Student: How does an antibody grip a surface where charged side chains, mostly acidic, lie beside glycines and alanines that offer little to hold? That is the problem at this site on the bacterial motility quorum-sensing regulator, a GCU-specific mRNA interferase toxin.

The target sequence is: MEKNTPHCKLADVQGLARVGKIRITKSAVIGAAALGFGPAAIVETLMSLDRRDFRKSMTTYADHRVWQDVYCAATEAGMVYLKLTVVDDVLVVSFKEL

The starting antibody Fv is: VH: QVQLQESGPGLVKPSETLSLTCTVSGFLIGFASWHWVRQAPGKGLEWLGVIREVGKTKYNTPFTSRLTISVDTSKNQFSLKLSSVTAADTAVYYCARYSPGLQRHWGQGTLVTVSS VL: EIVLTQSPDFQSVTPKEKVTITCRASQSVGDGLHWYQQKPDQSPKLLIKHGDRLLSGIPSRFSGSGSGTDFTLTINSLEAEDAATYYCQQFMGGPSTFGQGTKLEIK

In silico complex, binder last:
Amino acid sequence: MEKNTPHCKLADVQGLARVGKIRITKSAVIGAAALGFGPAAIVETLMSLDRRDFRKSMTTYADHRVWQDVYCAATEAGMVYLKLTVVDDVLVVSFKEL
Amino acid sequence: QVQLQESGPGLVKPSETLSLTCTVSGFLIGFASWHWVRQAPGKGLEWLGVIREVGKTKYNTPFTSRLTISVDTSKNQFSLKLSSVTAADTAVYYCARYSPGLQRHWGQGTLVTVSS
Amino acid sequence: EIVLTQSPDFQSVTPKEKVTITCRASQSVGDGLHWYQQKPDQSPKLLIKHGDRLLSGIPSRFSGSGSGTDFTLTINSLEAEDAATYYCQQFMGGPSTFGQGTKLEIK
């Protein structure tokens, strides 16, 4: 399922990340490394997001009650697809070239 | 409070290698993207290249054969080597930290003169 | 290589006037266009990122607009301290480039 509004408010996501309540999946780390970025660049990209960078929210295959928010952001390595959700902490699910 | 400082010889002879070091304080160098930019006297800014967090480099097209950017994590420094210099390489050289959409931190710049 | 062409190269301006500087890219850069201010003997200072996103601590008289190939920096009521050279920069996956610069002087 998809929707055109964020499931989590970006300000709340950024607030959690600011206090270190953020986790990054292996898939996101690998995708960032392909662009020459490490975990710090993932966090910095998330903190720099603007509401206009939002694209869609979508459910997972495994659980249609779990929503993930998709952002596309310009970076020095090009356009980046960033997918996140909140499970107590922010979870960066994907970070890759668009 | 991230601070960057360029250092190296201010005078380099033609055909030799220009070598500069940027010393970083207030931030661990292994966690960002590090850039070199230069500005010839009275001219505009020219981007030279970047070394990213995982060691991946990208160089501006005219410099791909002459430019090397590297990192020394033990000294918290990154460096520039530009080979086969001419008078056209006389410039103020800046090191800079870029982040995806956040603040940019620049060194104060160092003038390098290429002259016989 | 993406060429950025600024206009004008030079402008002499009176305080309180509105100033507009343009930057045209040779091909689309999306919103990957950034504006810098450089005063004599100083390193460049980032004013606006991604075409129109004003950095914290930059006076609100500065604004940016545009996307794709055509971008504008506006100073809505010029102050004497705004005398400087302004550069646009693109950074979208390939090698970065700067515009040639626009020098503003106070009459």

Tutor: Every structure and verdict here comes from computed predictions of the interface, not from measured affinities. H: and L: mark the binder's heavy and light chains, and unprefixed residues are the target's. Numbering is sequential along each chain, not by an antibody scheme. Each variant is compared with the parent sequence, the best design so far.

Student: What does H:Val50Lys do? This CDR-H2 valine has no steady contact with the target.

Tutor: It ranks far worse, and no reliable binding pose emerges. Valine may support the surrounding loops in a space unsuited to a long, charged side chain.

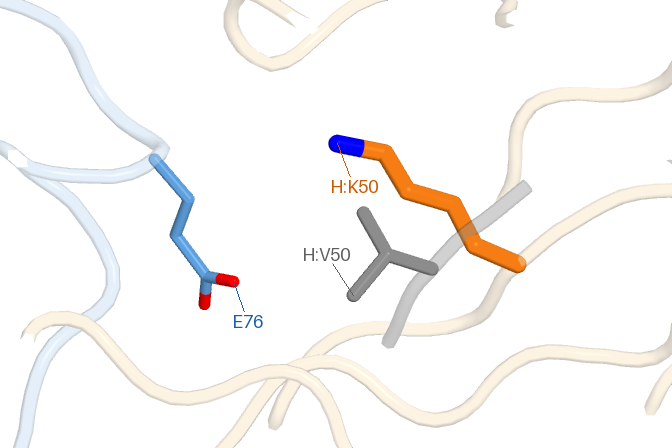
H:Val50Lys near Glu76, with the old side chain gray, the new one orange and the target blue. The close-ups each come from a single predicted structure, whose polar contacts are dashed; the text goes by what most predictions agree on, which may be fewer bonds.

Student: And H:Glu53His? In the same loop, this glutamate rests against Gly38 and hydrogen-bonds to the backbones of Gly36 and Gly38.

Tutor: The variant underperforms badly in silico, leaving its placement uncertain. Perhaps a ring fits poorly so close to the target's backbone.

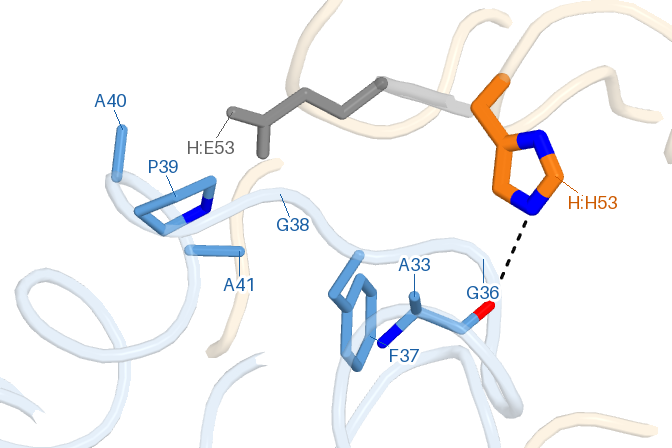
H:Glu53His beside Gly36, Phe37, Gly38 and neighboring target residues.

Student: Suppose L:Asp52Glu comes with L:Phe91Ile. The CDR-L2 aspartate forms a salt bridge with Arg52, and the CDR-L3 phenylalanine lies against Glu76.

Tutor: The pair ranks far worse, with no dependable pose. A longer acid might misalign the bridge, or the ring might be missed, but the effects cannot be separated.

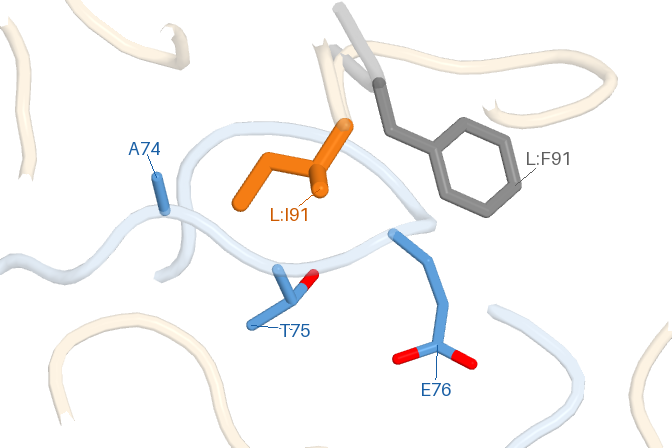
L:Phe91Ile with Ala74, Thr75 and Glu76.

Student: What about L:Phe91His alone, replacing the ring against Glu76 with another?

Tutor: It is predicted to bind much more weakly. Its contacts are unresolved, but a smaller, more polar ring may not reproduce phenylalanine's packing.

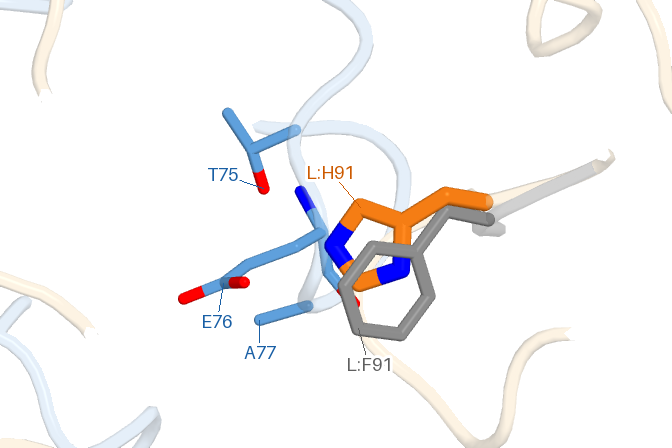
L:Phe91His, laid onto the parent's pose, with Thr75, Glu76 and Ala77.

Student: And L:Phe91Tyr, adding a hydroxyl to that ring by Glu76?

Tutor: This also ranks far worse and yields no convincing complex. The hydroxyl may lack room or a partner, so being aromatic seems insufficient.

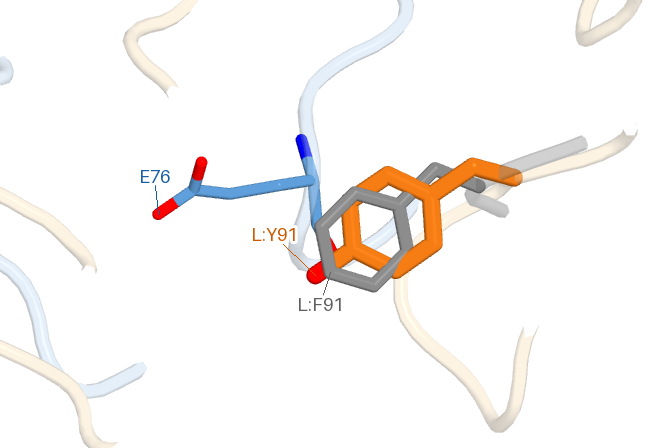
L:Phe91Tyr next to Glu76.

Student: How does H:Val54Tyr fare? This CDR-H2 valine sits against Gly36 in a target loop.

Tutor: It underperforms by a wide margin in silico. With no trustworthy pose, I can only infer that the large, rigid ring is hard to accommodate.

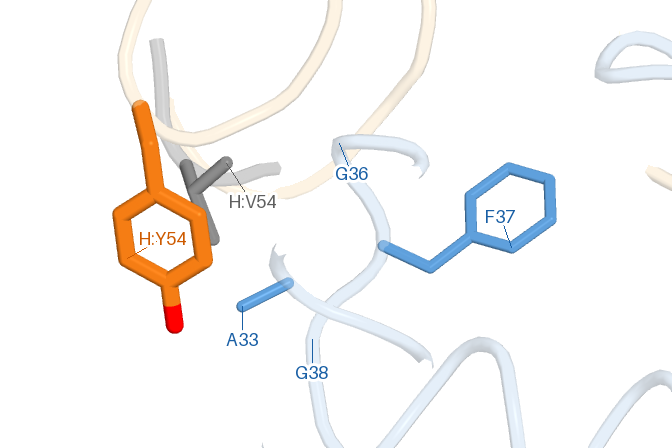
H:Val54Tyr with Ala33, Gly36, Phe37 and Gly38.

Student: Take H:Ser99Gly with L:Arg53Gln. The CDR-H3 serine grazes Glu44. The CDR-L2 arginine contacts Asp50 and salt-bridges Asp53, though it lies near the positive Arg52.

Tutor: Predicted binding is much weaker, and the arrangement is uncertain. Glutamine gives up the charge and glycine may loosen its loop; either could be responsible.

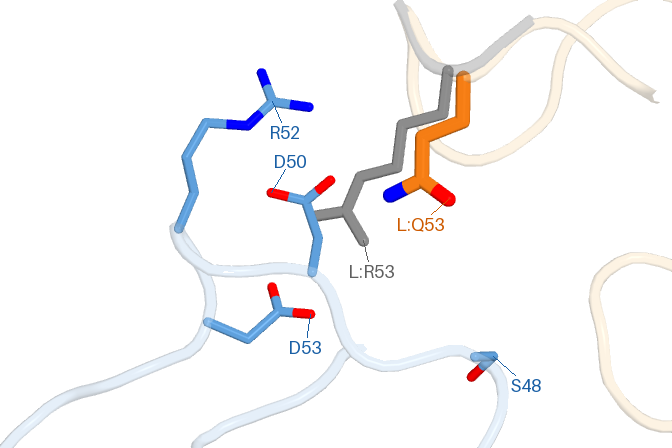
L:Arg53Gln, laid onto the parent's pose, with Ser48, Asp50, Arg52 and Asp53.

Student: What of H:Val50Ile with L:Phe91Leu? That valine has no steady target partner, while the phenylalanine meets Glu76.

Tutor: Together they rank far worse, without a settled pose. Both stay hydrophobic, which suggests that shape matters, though neither change is isolated.

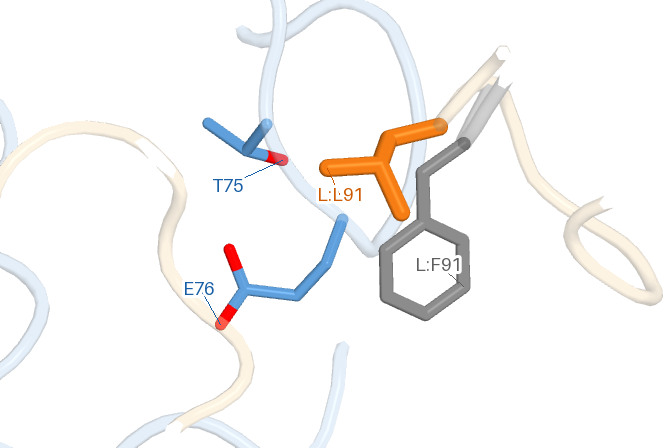
L:Phe91Leu beside Thr75 and Glu76.

Student: L:Arg53Lys swaps one positive side chain for another beside Asp50 and Asp53. What happens?

Tutor: It is predicted to bind far more weakly, and no contacts can be assigned. Charge alone seems inadequate; arginine's reach and its flat, hydrogen-bonding guanidinium group may matter.

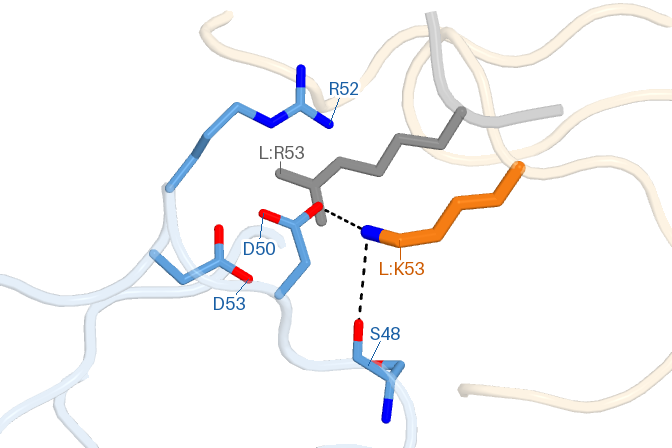
L:Arg53Lys among Ser48, Asp50, Arg52 and Asp53.

Student: And H:Val54Ser, at the valine touching Gly36?

Tutor: That ranks much worse, with no reliable complex. Small, polar serine probably supplies too little nonpolar surface to cover the loop.

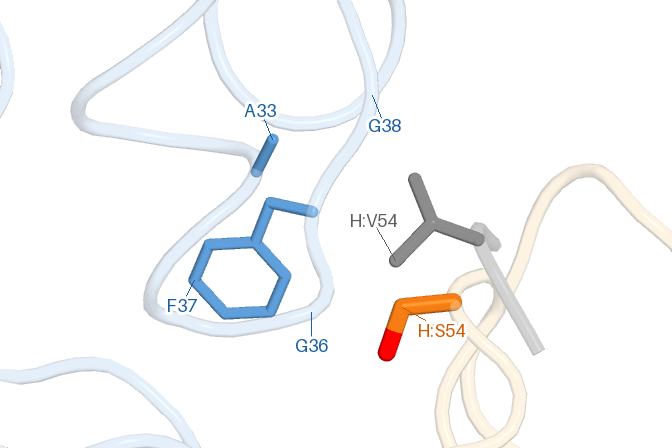
H:Val54Ser with Ala33, Gly36, Phe37 and Gly38.

Student: In CDR-H1, H:Ser33 hydrogen-bonds to Glu76. What does H:Ser33Thr do?

Tutor: It underperforms severely in silico and cannot be placed with confidence. Threonine retains a hydroxyl, but its extra methyl may crowd the site or turn that hydroxyl away.

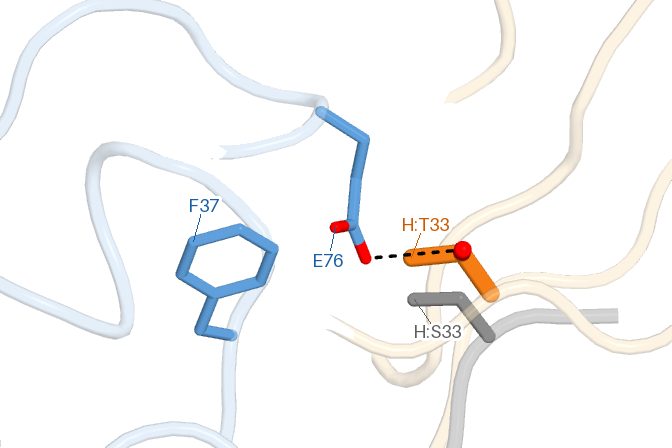
H:Ser33Thr near Phe37 and Glu76.

Student: What about H:Phe31Thr in that loop, where the ring only brushes Ala40?

Tutor: It ranks about the same. Threonine also just brushes Ala40, suggesting that the ring contributes little here. The parent sequence is still the starting design.

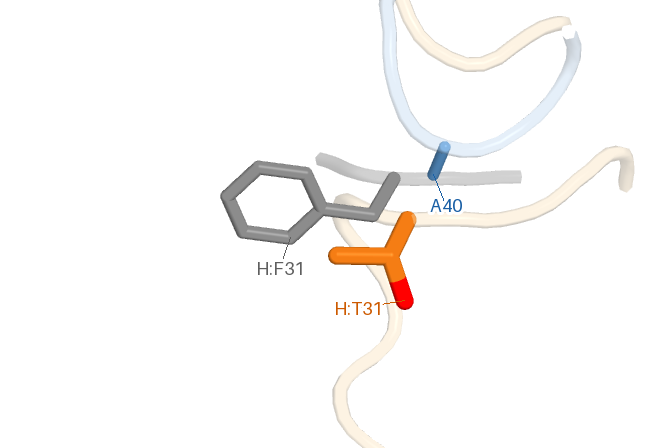
H:Phe31Thr beside Ala40.

Student: Consider H:Arg52Phe in CDR-H2. The arginine lies against Gly36, Phe37 and Ala77, salt-bridges Glu76 and hydrogen-bonds to its backbone.

Tutor: This variant is predicted to bind far more tightly and becomes the parent sequence. Phenylalanine packs against Gly36, Phe37, Glu76 and Ala77. The arginine's polar bonds disappear, as does the hydrogen bond from H:His35 to Glu76. A plausible reading is that these largely nonpolar loops suit a ring, which avoids the cost of stripping water from a charge.

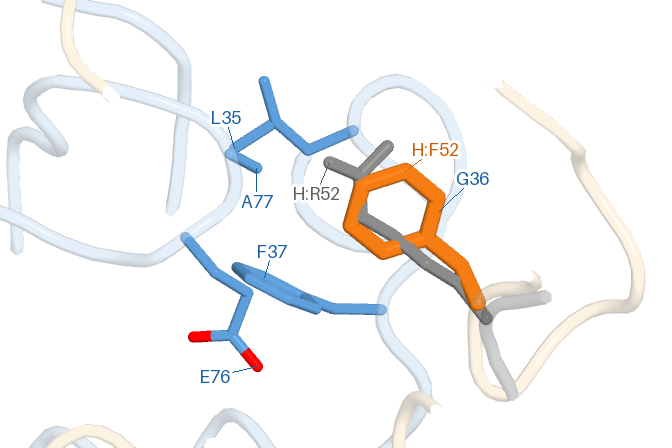
H:Arg52Phe with Leu35, Gly36, Phe37, Glu76 and Ala77.

Student: On that parent, what does H:Val54Leu do? The valine now touches Gly36 and Phe37, with a backbone-to-backbone hydrogen bond to Gly36.

Tutor: It outperforms the parent sequence in silico and is carried forward. Leucine keeps those contacts and adds Ala33 and Gly38, although H:Glu53 loses its packing against Phe37. It probably reaches more surface than valine or serine without tyrosine's rigid bulk, though those two substitutions were made before H:Arg52Phe.

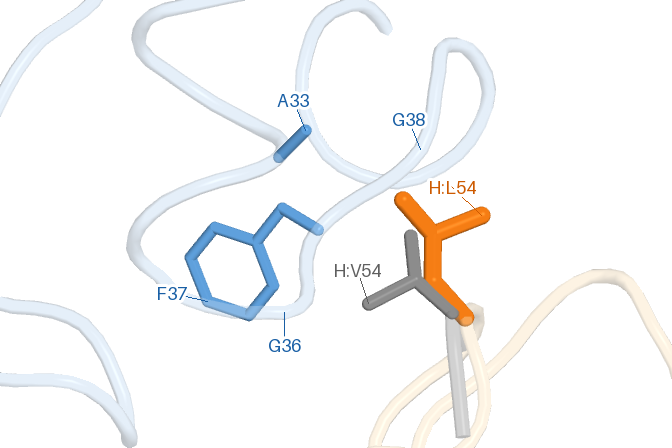
H:Val54Leu with Ala33, Gly36, Phe37 and Gly38.

Student: What about H:Gly101Tyr with L:Gly30Tyr? The first glycine, in CDR-H3, hardly reaches Ser48; the second, in CDR-L1, has no lasting target contact.

Tutor: The pair ranks better, and both changes join the parent sequence. H:Tyr101 rests on Ser48 in a helix, and L:Tyr30 on Met79 in a strand. The rings probably cover surface that the glycines leave open, but neither can be credited alone.

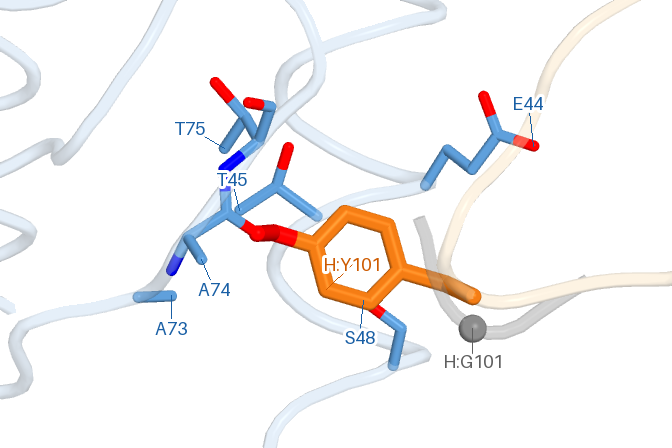
H:Gly101Tyr with Glu44, Thr45, Ser48, Ala73, Ala74 and Thr75.

Student: And L:Phe91Arg, putting a positive charge where the ring meets Glu76?

Tutor: It ranks far worse, so the phenylalanine stays. Arginine only skims Thr75 and Glu76, forming no salt bridge. L:Arg53 gains a hydrogen bond to the Ser48 backbone, but H:Tyr98 loses its packing against Glu76, and L:Met92 against Gly78. The phenyl ring may help hold its neighbors in place.

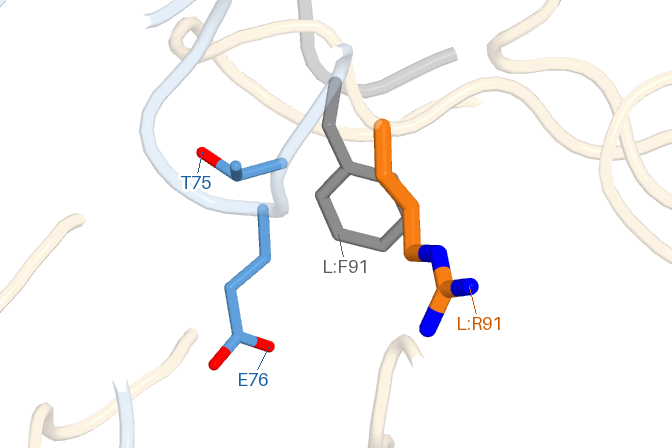
L:Phe91Arg beside Thr75 and Glu76.

Student: Which design is best overall?

Tutor: The one carrying H:Arg52Phe, H:Val54Leu, H:Gly101Tyr and L:Gly30Tyr. It ranks far better than the start and has a confidently predicted interface, in which H:His35 again hydrogen-bonds to Glu76.

Its sequence is: VH: QVQLQESGPGLVKPSETLSLTCTVSGFLIGFASWHWVRQAPGKGLEWLGVIFELGKTKYNTPFTSRLTISVDTSKNQFSLKLSSVTAADTAVYYCARYSPYLQRHWGQGTLVTVSS VL: EIVLTQSPDFQSVTPKEKVTITCRASQSVYDGLHWYQQKPDQSPKLLIKHGDRLLSGIPSRFSGSGSGTDFTLTINSLEAEDAATYYCQQFMGGPSTFGQGTKLEIK

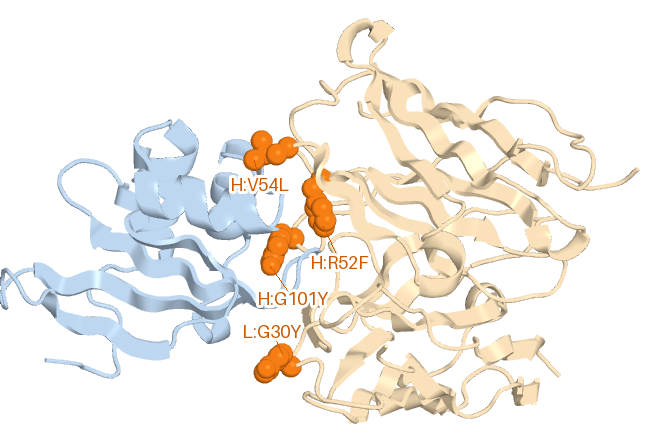
The whole final complex, with the target pale blue, the binder pale orange and the side chains that differ from the start as orange spheres.

Student: So what does this target want from a binder?

Tutor: The predictions favor nonpolar side chains of particular shapes against the loops around Gly36 and Glu76: phenylalanine at H:52, leucine at H:54 and phenylalanine at L:91. Tyrosines at H:101 and L:30, judged only together, extend the packing to Ser48 and Met79.

They also favor keeping H:Ser33 bonded to Glu76, H:Glu53 along the target backbone, and L:Arg53 paired with Asp53. Modelled salt bridges from H:Arg97 to Glu44 and from L:Asp52 to Arg52 persist, though no variant isolates their worth.

They disfavor lysine at H:50, serine or tyrosine at H:54, and every replacement tried at L:91. Even mild-looking swaps, such as H:Ser33Thr and L:Arg53Lys, rank far worse. Nor does a nearby acid always call for a positive charge: around Glu76, the predictions prefer phenylalanine to arginine at both H:52 and L:91.